The target is the KEOPS complex Pcc1-like subunit from a Candidatus Bathyarchaeota archaeon.

Target sequence: MVILMVKAEAKITIPFNSSTTLRAVAKAISIDDKNQPSRKASVKTKVEKRTLKVTIKADDIPSLRATFNSHLRLILACMGVIENLKSLR

Starting nanobody, numbered sequentially along the chain: QVQLQESGGGLEQAGDSLRLSCAASGLTIRNYSMGWFRQAPGKEREFVAYIVVIVDATYYTNSVKGRFTISRDNAKNTVYLQMNSLKPEDTAVYYCARGRSGEFADYESEYDYWGQGTQVTVSS

In silico complex, binder last:
Amino acid sequence: MVILMVKAEAKITIPFNSSTTLRAVAKAISIDDKNQPSRKASVKTKVEKRTLKVTIKADDIPSLRATFNSHLRLILACMGVIENLKSLR
Amino acid sequence: QVQLQESGGGLEQAGDSLRLSCAASGLTIRNYSMGWFRQAPGKEREFVAYIVVIVDATYYTNSVKGRFTISRDNAKNTVYLQMNSLKPEDTAVYYCARGRSGEFADYESEYDYWGQGTQVTVSS
């Protein structure tokens, strides 16, 4: 048995005002995760009420930093695009 | 007059709760990471918790996970550290700091502005 030590964990918790926006962002994250070969970190995404919760577990801090930042950038980009479309109507 | 001011420190017993505040004046926190660090007697200052203020994204060191919660109030330009289930090992001076950006920041060198610290003492 190989015991893998999870050295680092981060949580991204983002409340949304809109369930529509939340679902769109959550879907974008799910598609991106499926299209990339895993494997320096594991990522778990949950939607609870109007809150997006992303849990990242990694073997080391550099992997955690990279995964955290890439997910944060994707989330912010998706929120910016969705909000722009709403303001244009 | 750029300032981060911690408050809320004190003497508590193990198992108790305490909330620290960090009020920013002369600088905004909205677009930045904010962090809490602590320094126990005779030890180097260590990372405790971090928040990307604009989206409420958080990260915690393992020893405080599940017990501490970082949060913010953008209207008050303030971040908080709620400390539940306190242990004697939590005894330290707690520092609030603002990062250069909203990116992941768990090293001291990633923070440009620092408060003076507030003492938290937990007796067994």

All structures and binding outcomes here were predicted by computer, and none was measured.

## Design 1: G102A and F104S

Changing G102A and F104S in CDR3 decreased predicted affinity. Neither this design nor the starting nanobody could be placed reliably on the target, so contacts offered no explanation. The start remained the current lead.

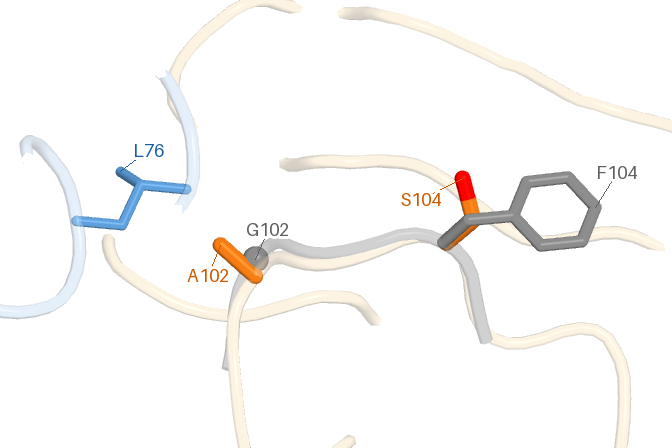
G102A and F104S near target Leu76, with the old binder overlaid on the new pose; old side chains are gray, new ones orange and target residues blue. Each close-up shows one of several predicted models, with close polar atoms joined by dashes; the text goes by what most predictions agree on, which may be fewer bonds.

## Design 2: A57L

With A57L in CDR2, predicted affinity decreased. The binding pose was still uncertain, leaving the larger side chain's role unclear, and the change was dropped.

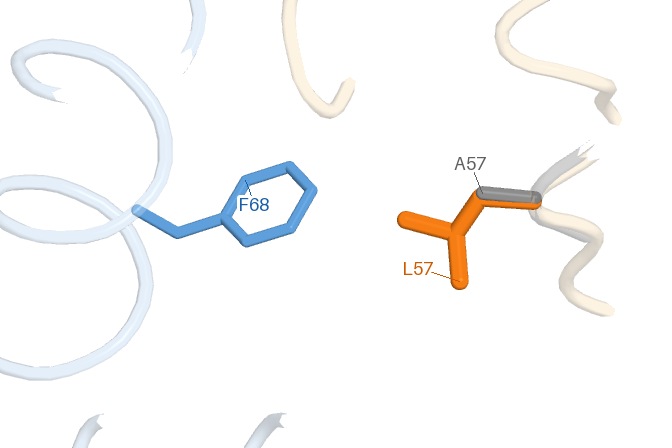
A57L near target Phe68, with the old binder overlaid on the new pose.

## Design 3: A57G

A57G increased predicted affinity, making this the current lead. A well-defined pose emerged, with Gly57 grazing target Lys11 and Ile12 on a strand and Phe68 on a helix. Removing the methyl group may have let CDR2 approach more closely, or allowed a backbone conformation that suits glycine.

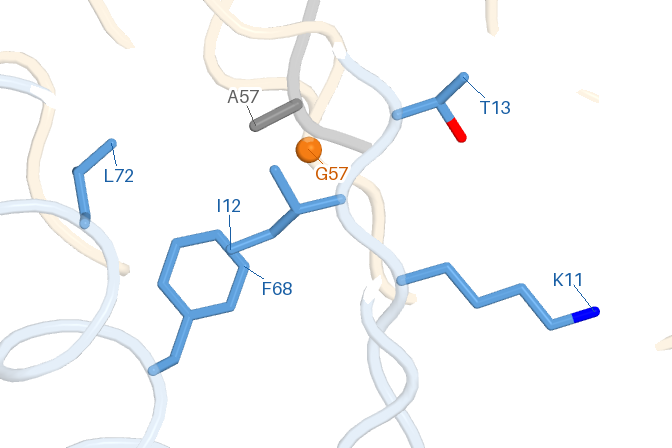
A57G with target Lys11, Ile12, Thr13, Phe68 and Leu72.

## Design 4: Y50W and G57Y

Y50W and G57Y, both in CDR2, brought a large decrease in predicted affinity. Binder Tyr50 had rested against target Phe68, which Gly57 also brushed, but now no reliable pose remained. Two enlarged side chains probably crowded this spot, though either could have been responsible. Neither was kept.

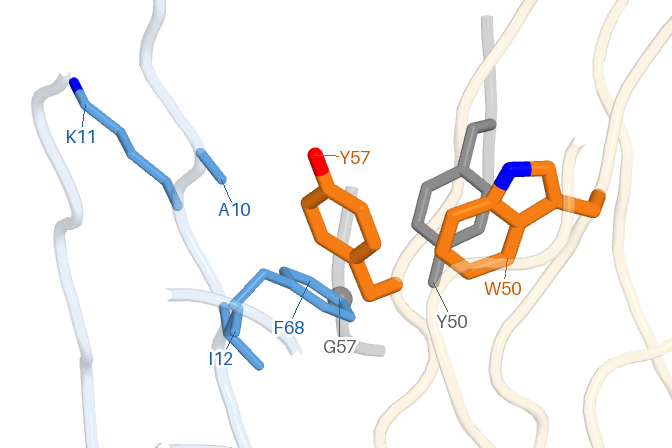
Y50W and G57Y with target Ala10, Lys11, Ile12 and Phe68.

## Design 5: G102Y and D106F

Predicted affinity was essentially unchanged by G102Y and D106F in CDR3. Where Gly102 had only skimmed target Leu72, tyrosine lay against Leu72 and Leu76. Phe106 met target Ile61 but gave up the aspartate's salt bridge to target Arg65, while binder Tyr59 picked up target Glu9. Added packing and lost charge pairing may have cancelled out. The current lead stood.

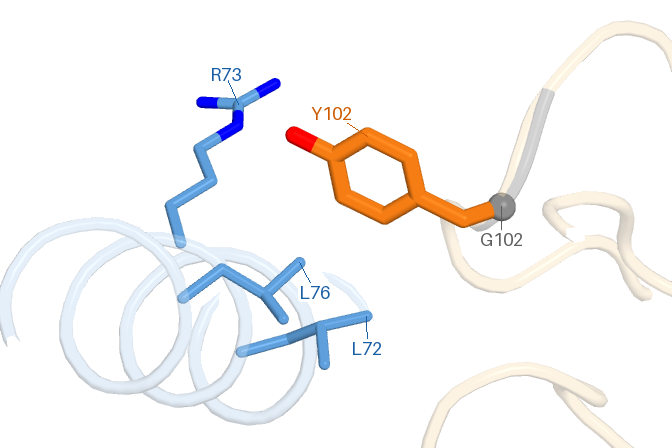
G102Y with target Leu72, Arg73 and Leu76.

## Design 6: F104Y and D106R

The CDR3 changes F104Y and D106R sharply decreased predicted affinity and were discarded. In the current lead, Phe104 nestled against target Leu64, Arg65 and Phe68, and its backbone hydrogen-bonded to Arg65 and Asn69. The new design had no dependable pose. A hydroxyl could be awkward in that largely nonpolar site, and Arg106 would be expected to repel target Arg65, the aspartate's former partner.

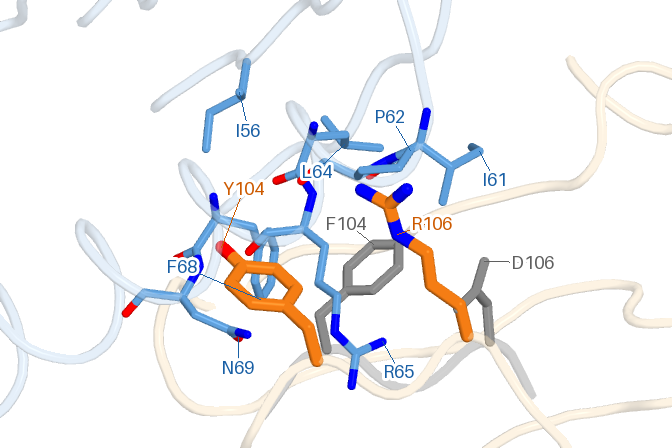
F104Y and D106R overlaid on the earlier pose, with target Ile56, Ile61, Pro62, Leu64, Arg65, Phe68 and Asn69.

## Design 7: D56N and G102I

Predicted affinity increased with D56N in CDR2 and G102I in CDR3, and both were carried forward. Asn56 kept the main-chain hydrogen bond to target Thr13 and added another to that residue's backbone, plausibly because an amide can donate where a carboxylate cannot. Ile102 turned a glancing contact with target Leu72 into nonpolar packing. Either change, or both, may have helped.

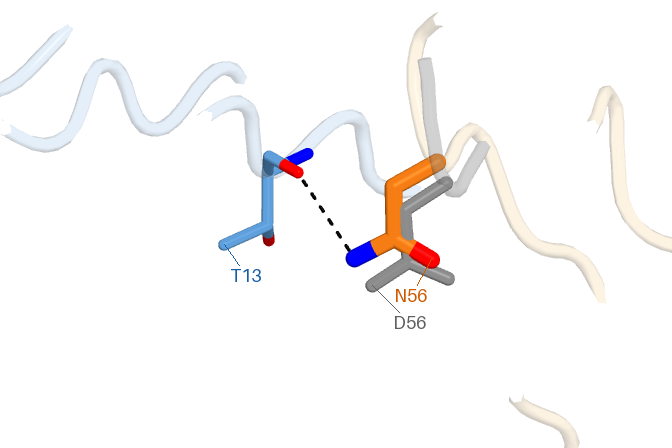
D56N beside target Thr13.

## Design 8: G57T and I102E

Combining G57T in CDR2 with I102E in CDR3 decreased predicted affinity steeply, so the current lead stayed. The pose became uncertain. Threonine put a branched side chain where glycine had skirted the target strand, and glutamate put a charge where isoleucine had covered target Leu72. Both are plausible liabilities.

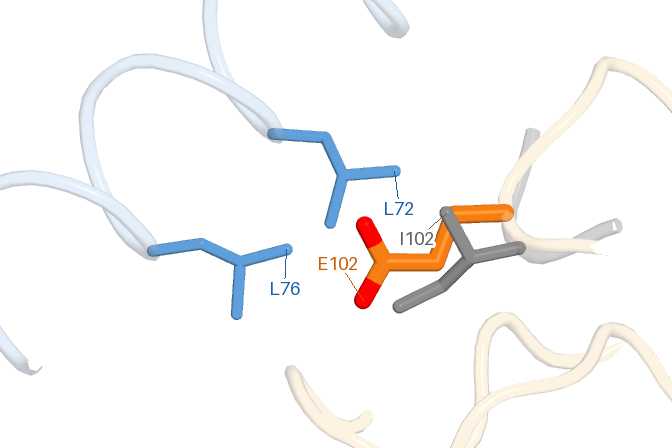
I102E overlaid on the earlier pose, with target Leu72 and Leu76.

## Design 9: S33A and I102Y

S33A in CDR1 and I102Y in CDR3 increased predicted affinity, and this became the current lead. Binder position 33 made no persistent target contact as either residue. Tyr102 reached beyond target Leu72 to Leu76, covering more of the helix's hydrophobic face. That is the visible explanation, though an indirect contribution from Ala33 cannot be excluded.

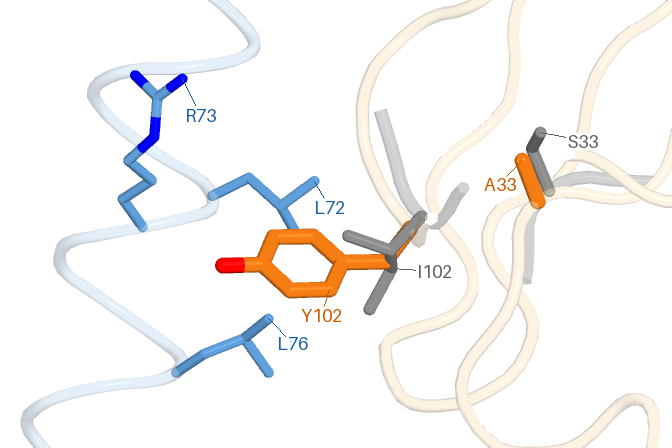
S33A and I102Y with target Leu72, Arg73 and Leu76.

## Design 10: R30S

R30S in CDR1 left predicted affinity about where it was. Neither arginine nor serine engaged the target consistently, which fits a position outside the interface. The current lead kept Arg30.

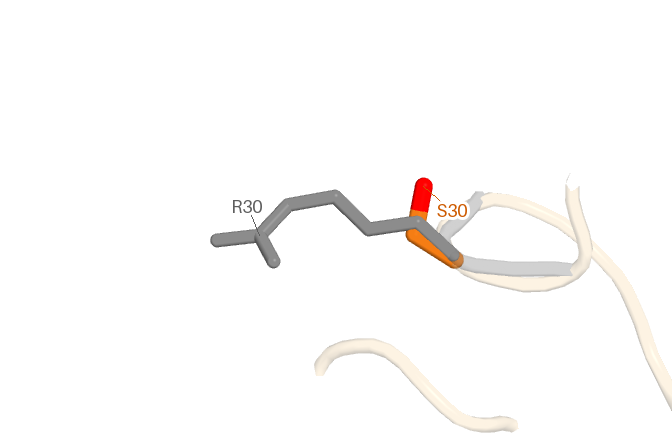
R30S, with no target residue close enough to be drawn.

## Design 11: G57N

Predicted affinity decreased greatly with G57N in CDR2, which was set aside. Glycine's light contacts with target Lys11, Ile12 and Phe68 gave way to an unresolved pose. Alanine, leucine, tyrosine and threonine had also failed to yield a clear pose here, suggesting little room for any side chain.

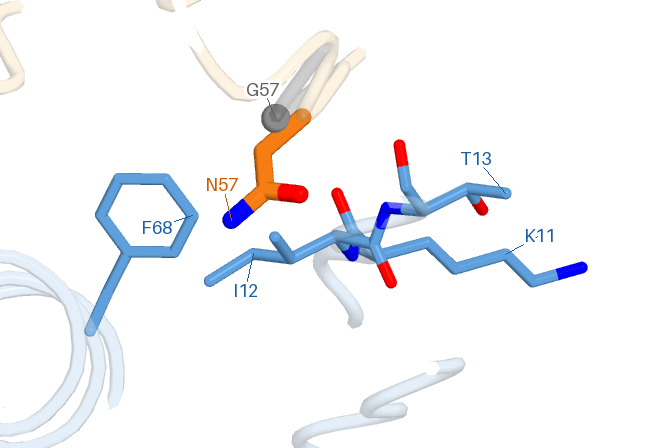
G57N overlaid on the earlier pose, with target Lys11, Ile12, Thr13 and Phe68.

## Design 12: N56G and Y107P

N56G in CDR2 and Y107P in CDR3 produced a large decrease in predicted affinity and were not retained. Gly56 lost the main-chain hydrogen bond to target Thr13, and Pro107 lost tyrosine's slight contact with target Arg65. Elsewhere, binder Lys65, Phe104 and Glu110 parted from target Glu9, Leu64 and Arg65, respectively. Glycine's flexibility or proline's constraint may have shifted the loops.

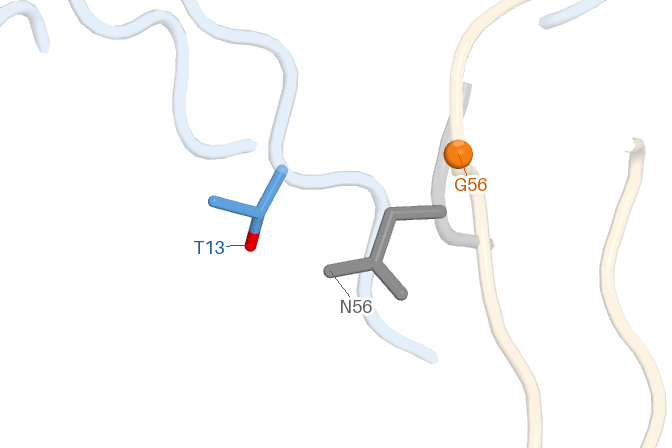
N56G beside target Thr13.

## Design 13: Y50M

Y50M in CDR2 increased predicted affinity and gave a new current lead. Methionine touched target Phe68 more lightly than tyrosine had, and binder Tyr59 left target Ile61. However, binder Ile54 now reached target Leu76, and Asn56 regained the extra hydrogen bond to target Thr13 seen in design 7. The slimmer, flexible side chain perhaps let CDR2 settle better.

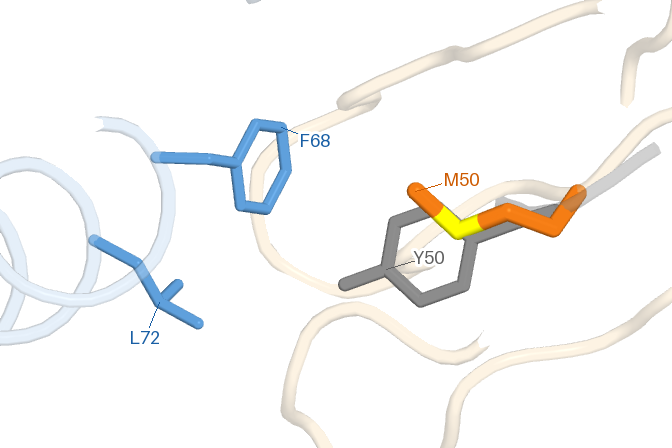
Y50M with target Phe68 and Leu72.

## Design 14: F104I

After F104I in CDR3, predicted affinity decreased substantially, so phenylalanine stayed. Isoleucine preserved the backbone hydrogen bonds to target Arg65 and Asn69 and still lay against Arg65 and Phe68, but it missed Leu64. Hydrophobicity alone seemed insufficient without the ring's reach and shape.

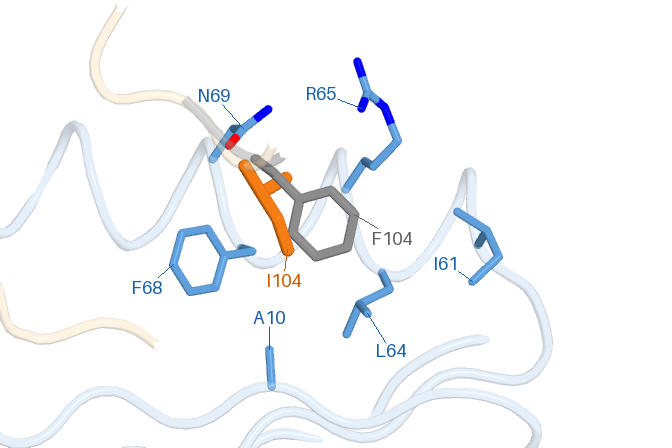
F104I with target Ala10, Ile61, Leu64, Arg65, Phe68 and Asn69.

## Design 15: V52A

V52A in CDR2 decreased predicted affinity by a wide margin and was rejected. Valine had spanned target Phe68 and Leu72, whereas alanine reached only Phe68. Binder Asn56 also lost both hydrogen bonds to target Thr13, although Tyr59 gained contacts with target Glu9 and Ala10. Valine probably both filled space against the helix and held the loop in position along the strand.

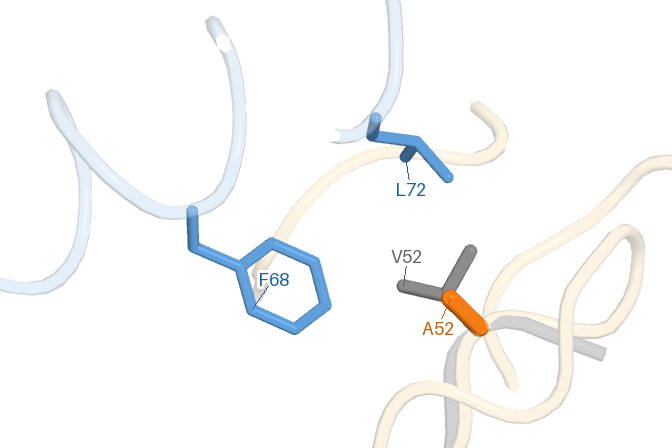
V52A with target Phe68 and Leu72.

## Design 16: E103D

E103D in CDR3 made little difference to predicted affinity. Like glutamate, aspartate sat against target Asn69 and formed a salt bridge with target Arg73, so either acid seemed long enough. The current lead retained Glu103.

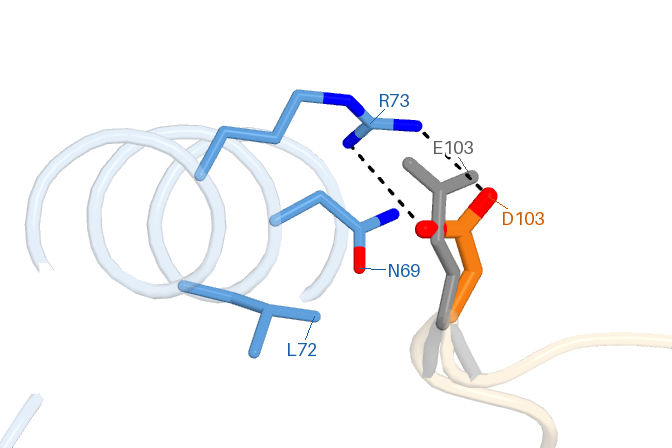
E103D with target Asn69, Leu72 and Arg73.

## Design 17: Y59W

Predicted affinity decreased with Y59W in CDR2, and tyrosine was kept. Tryptophan maintained the contact with target Leu64 and added Ile61, so the contacts did not account for the decrease.

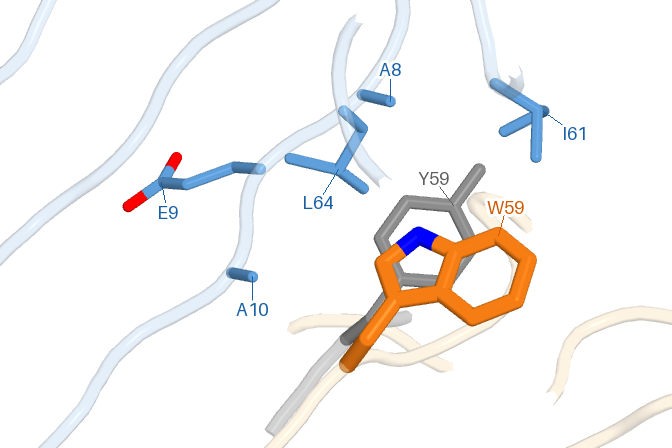
Y59W with target Ala8, Glu9, Ala10, Ile61 and Leu64.

## What the predictions favor

Design 13 was the best overall, carrying S33A, Y50M, D56N, A57G and G102Y. It had a well-defined modelled interface and far higher predicted affinity than the start.

Final sequence: QVQLQESGGGLEQAGDSLRLSCAASGLTIRNYAMGWFRQAPGKEREFVAMIVVIVNGTYYTNSVKGRFTISRDNAKNTVYLQMNSLKPEDTAVYYCARGRSYEFADYESEYDYWGQGTQVTVSS

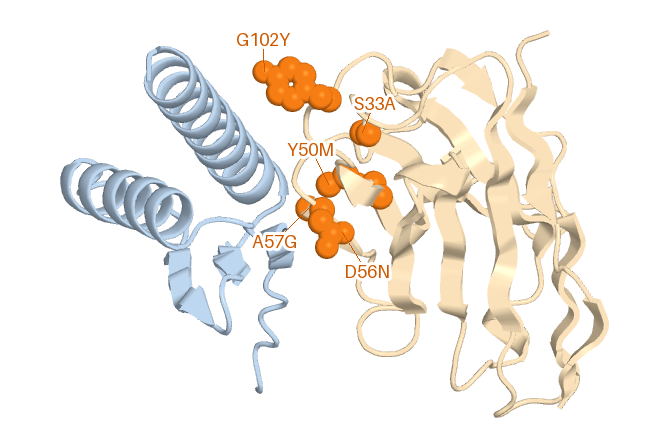
The final complex, with the target pale blue, the binder pale orange and side chains that differ from the start as orange spheres.

The predictions favor a binder that follows the target's strand while covering the adjacent helix. Along the strand, binder Asn56 and Thr58 made main-chain hydrogen bonds to target Thr13 and Lys11, with glycine the preferred residue between them. Binder Val55 lay against target Ile12, Ile14 and Leu72.

The helix calls for well-fitted nonpolar surfaces: binder Phe104 against target Leu64, Arg65 and Phe68, Val52 across Phe68 and Leu72, and Tyr102 over Leu72 and Leu76, supported by Ile54 and Tyr59. At binder position 50, flexible methionine was preferred to tyrosine.

The modelled charge pairs suggest keeping an acid at binder position 103 for target Arg73, acids at 106 and 110 for target Arg65, and framework Lys65 for target Glu9.

The clearest things to avoid are a side chain at binder position 57, shrinking Val52, losing the ring at 104 and enlarging Tyr59 to tryptophan. Negative charge at 102, positive charge at 106, glycine at 56 and proline at 107 also look unfavorable, though each was tried only alongside another change.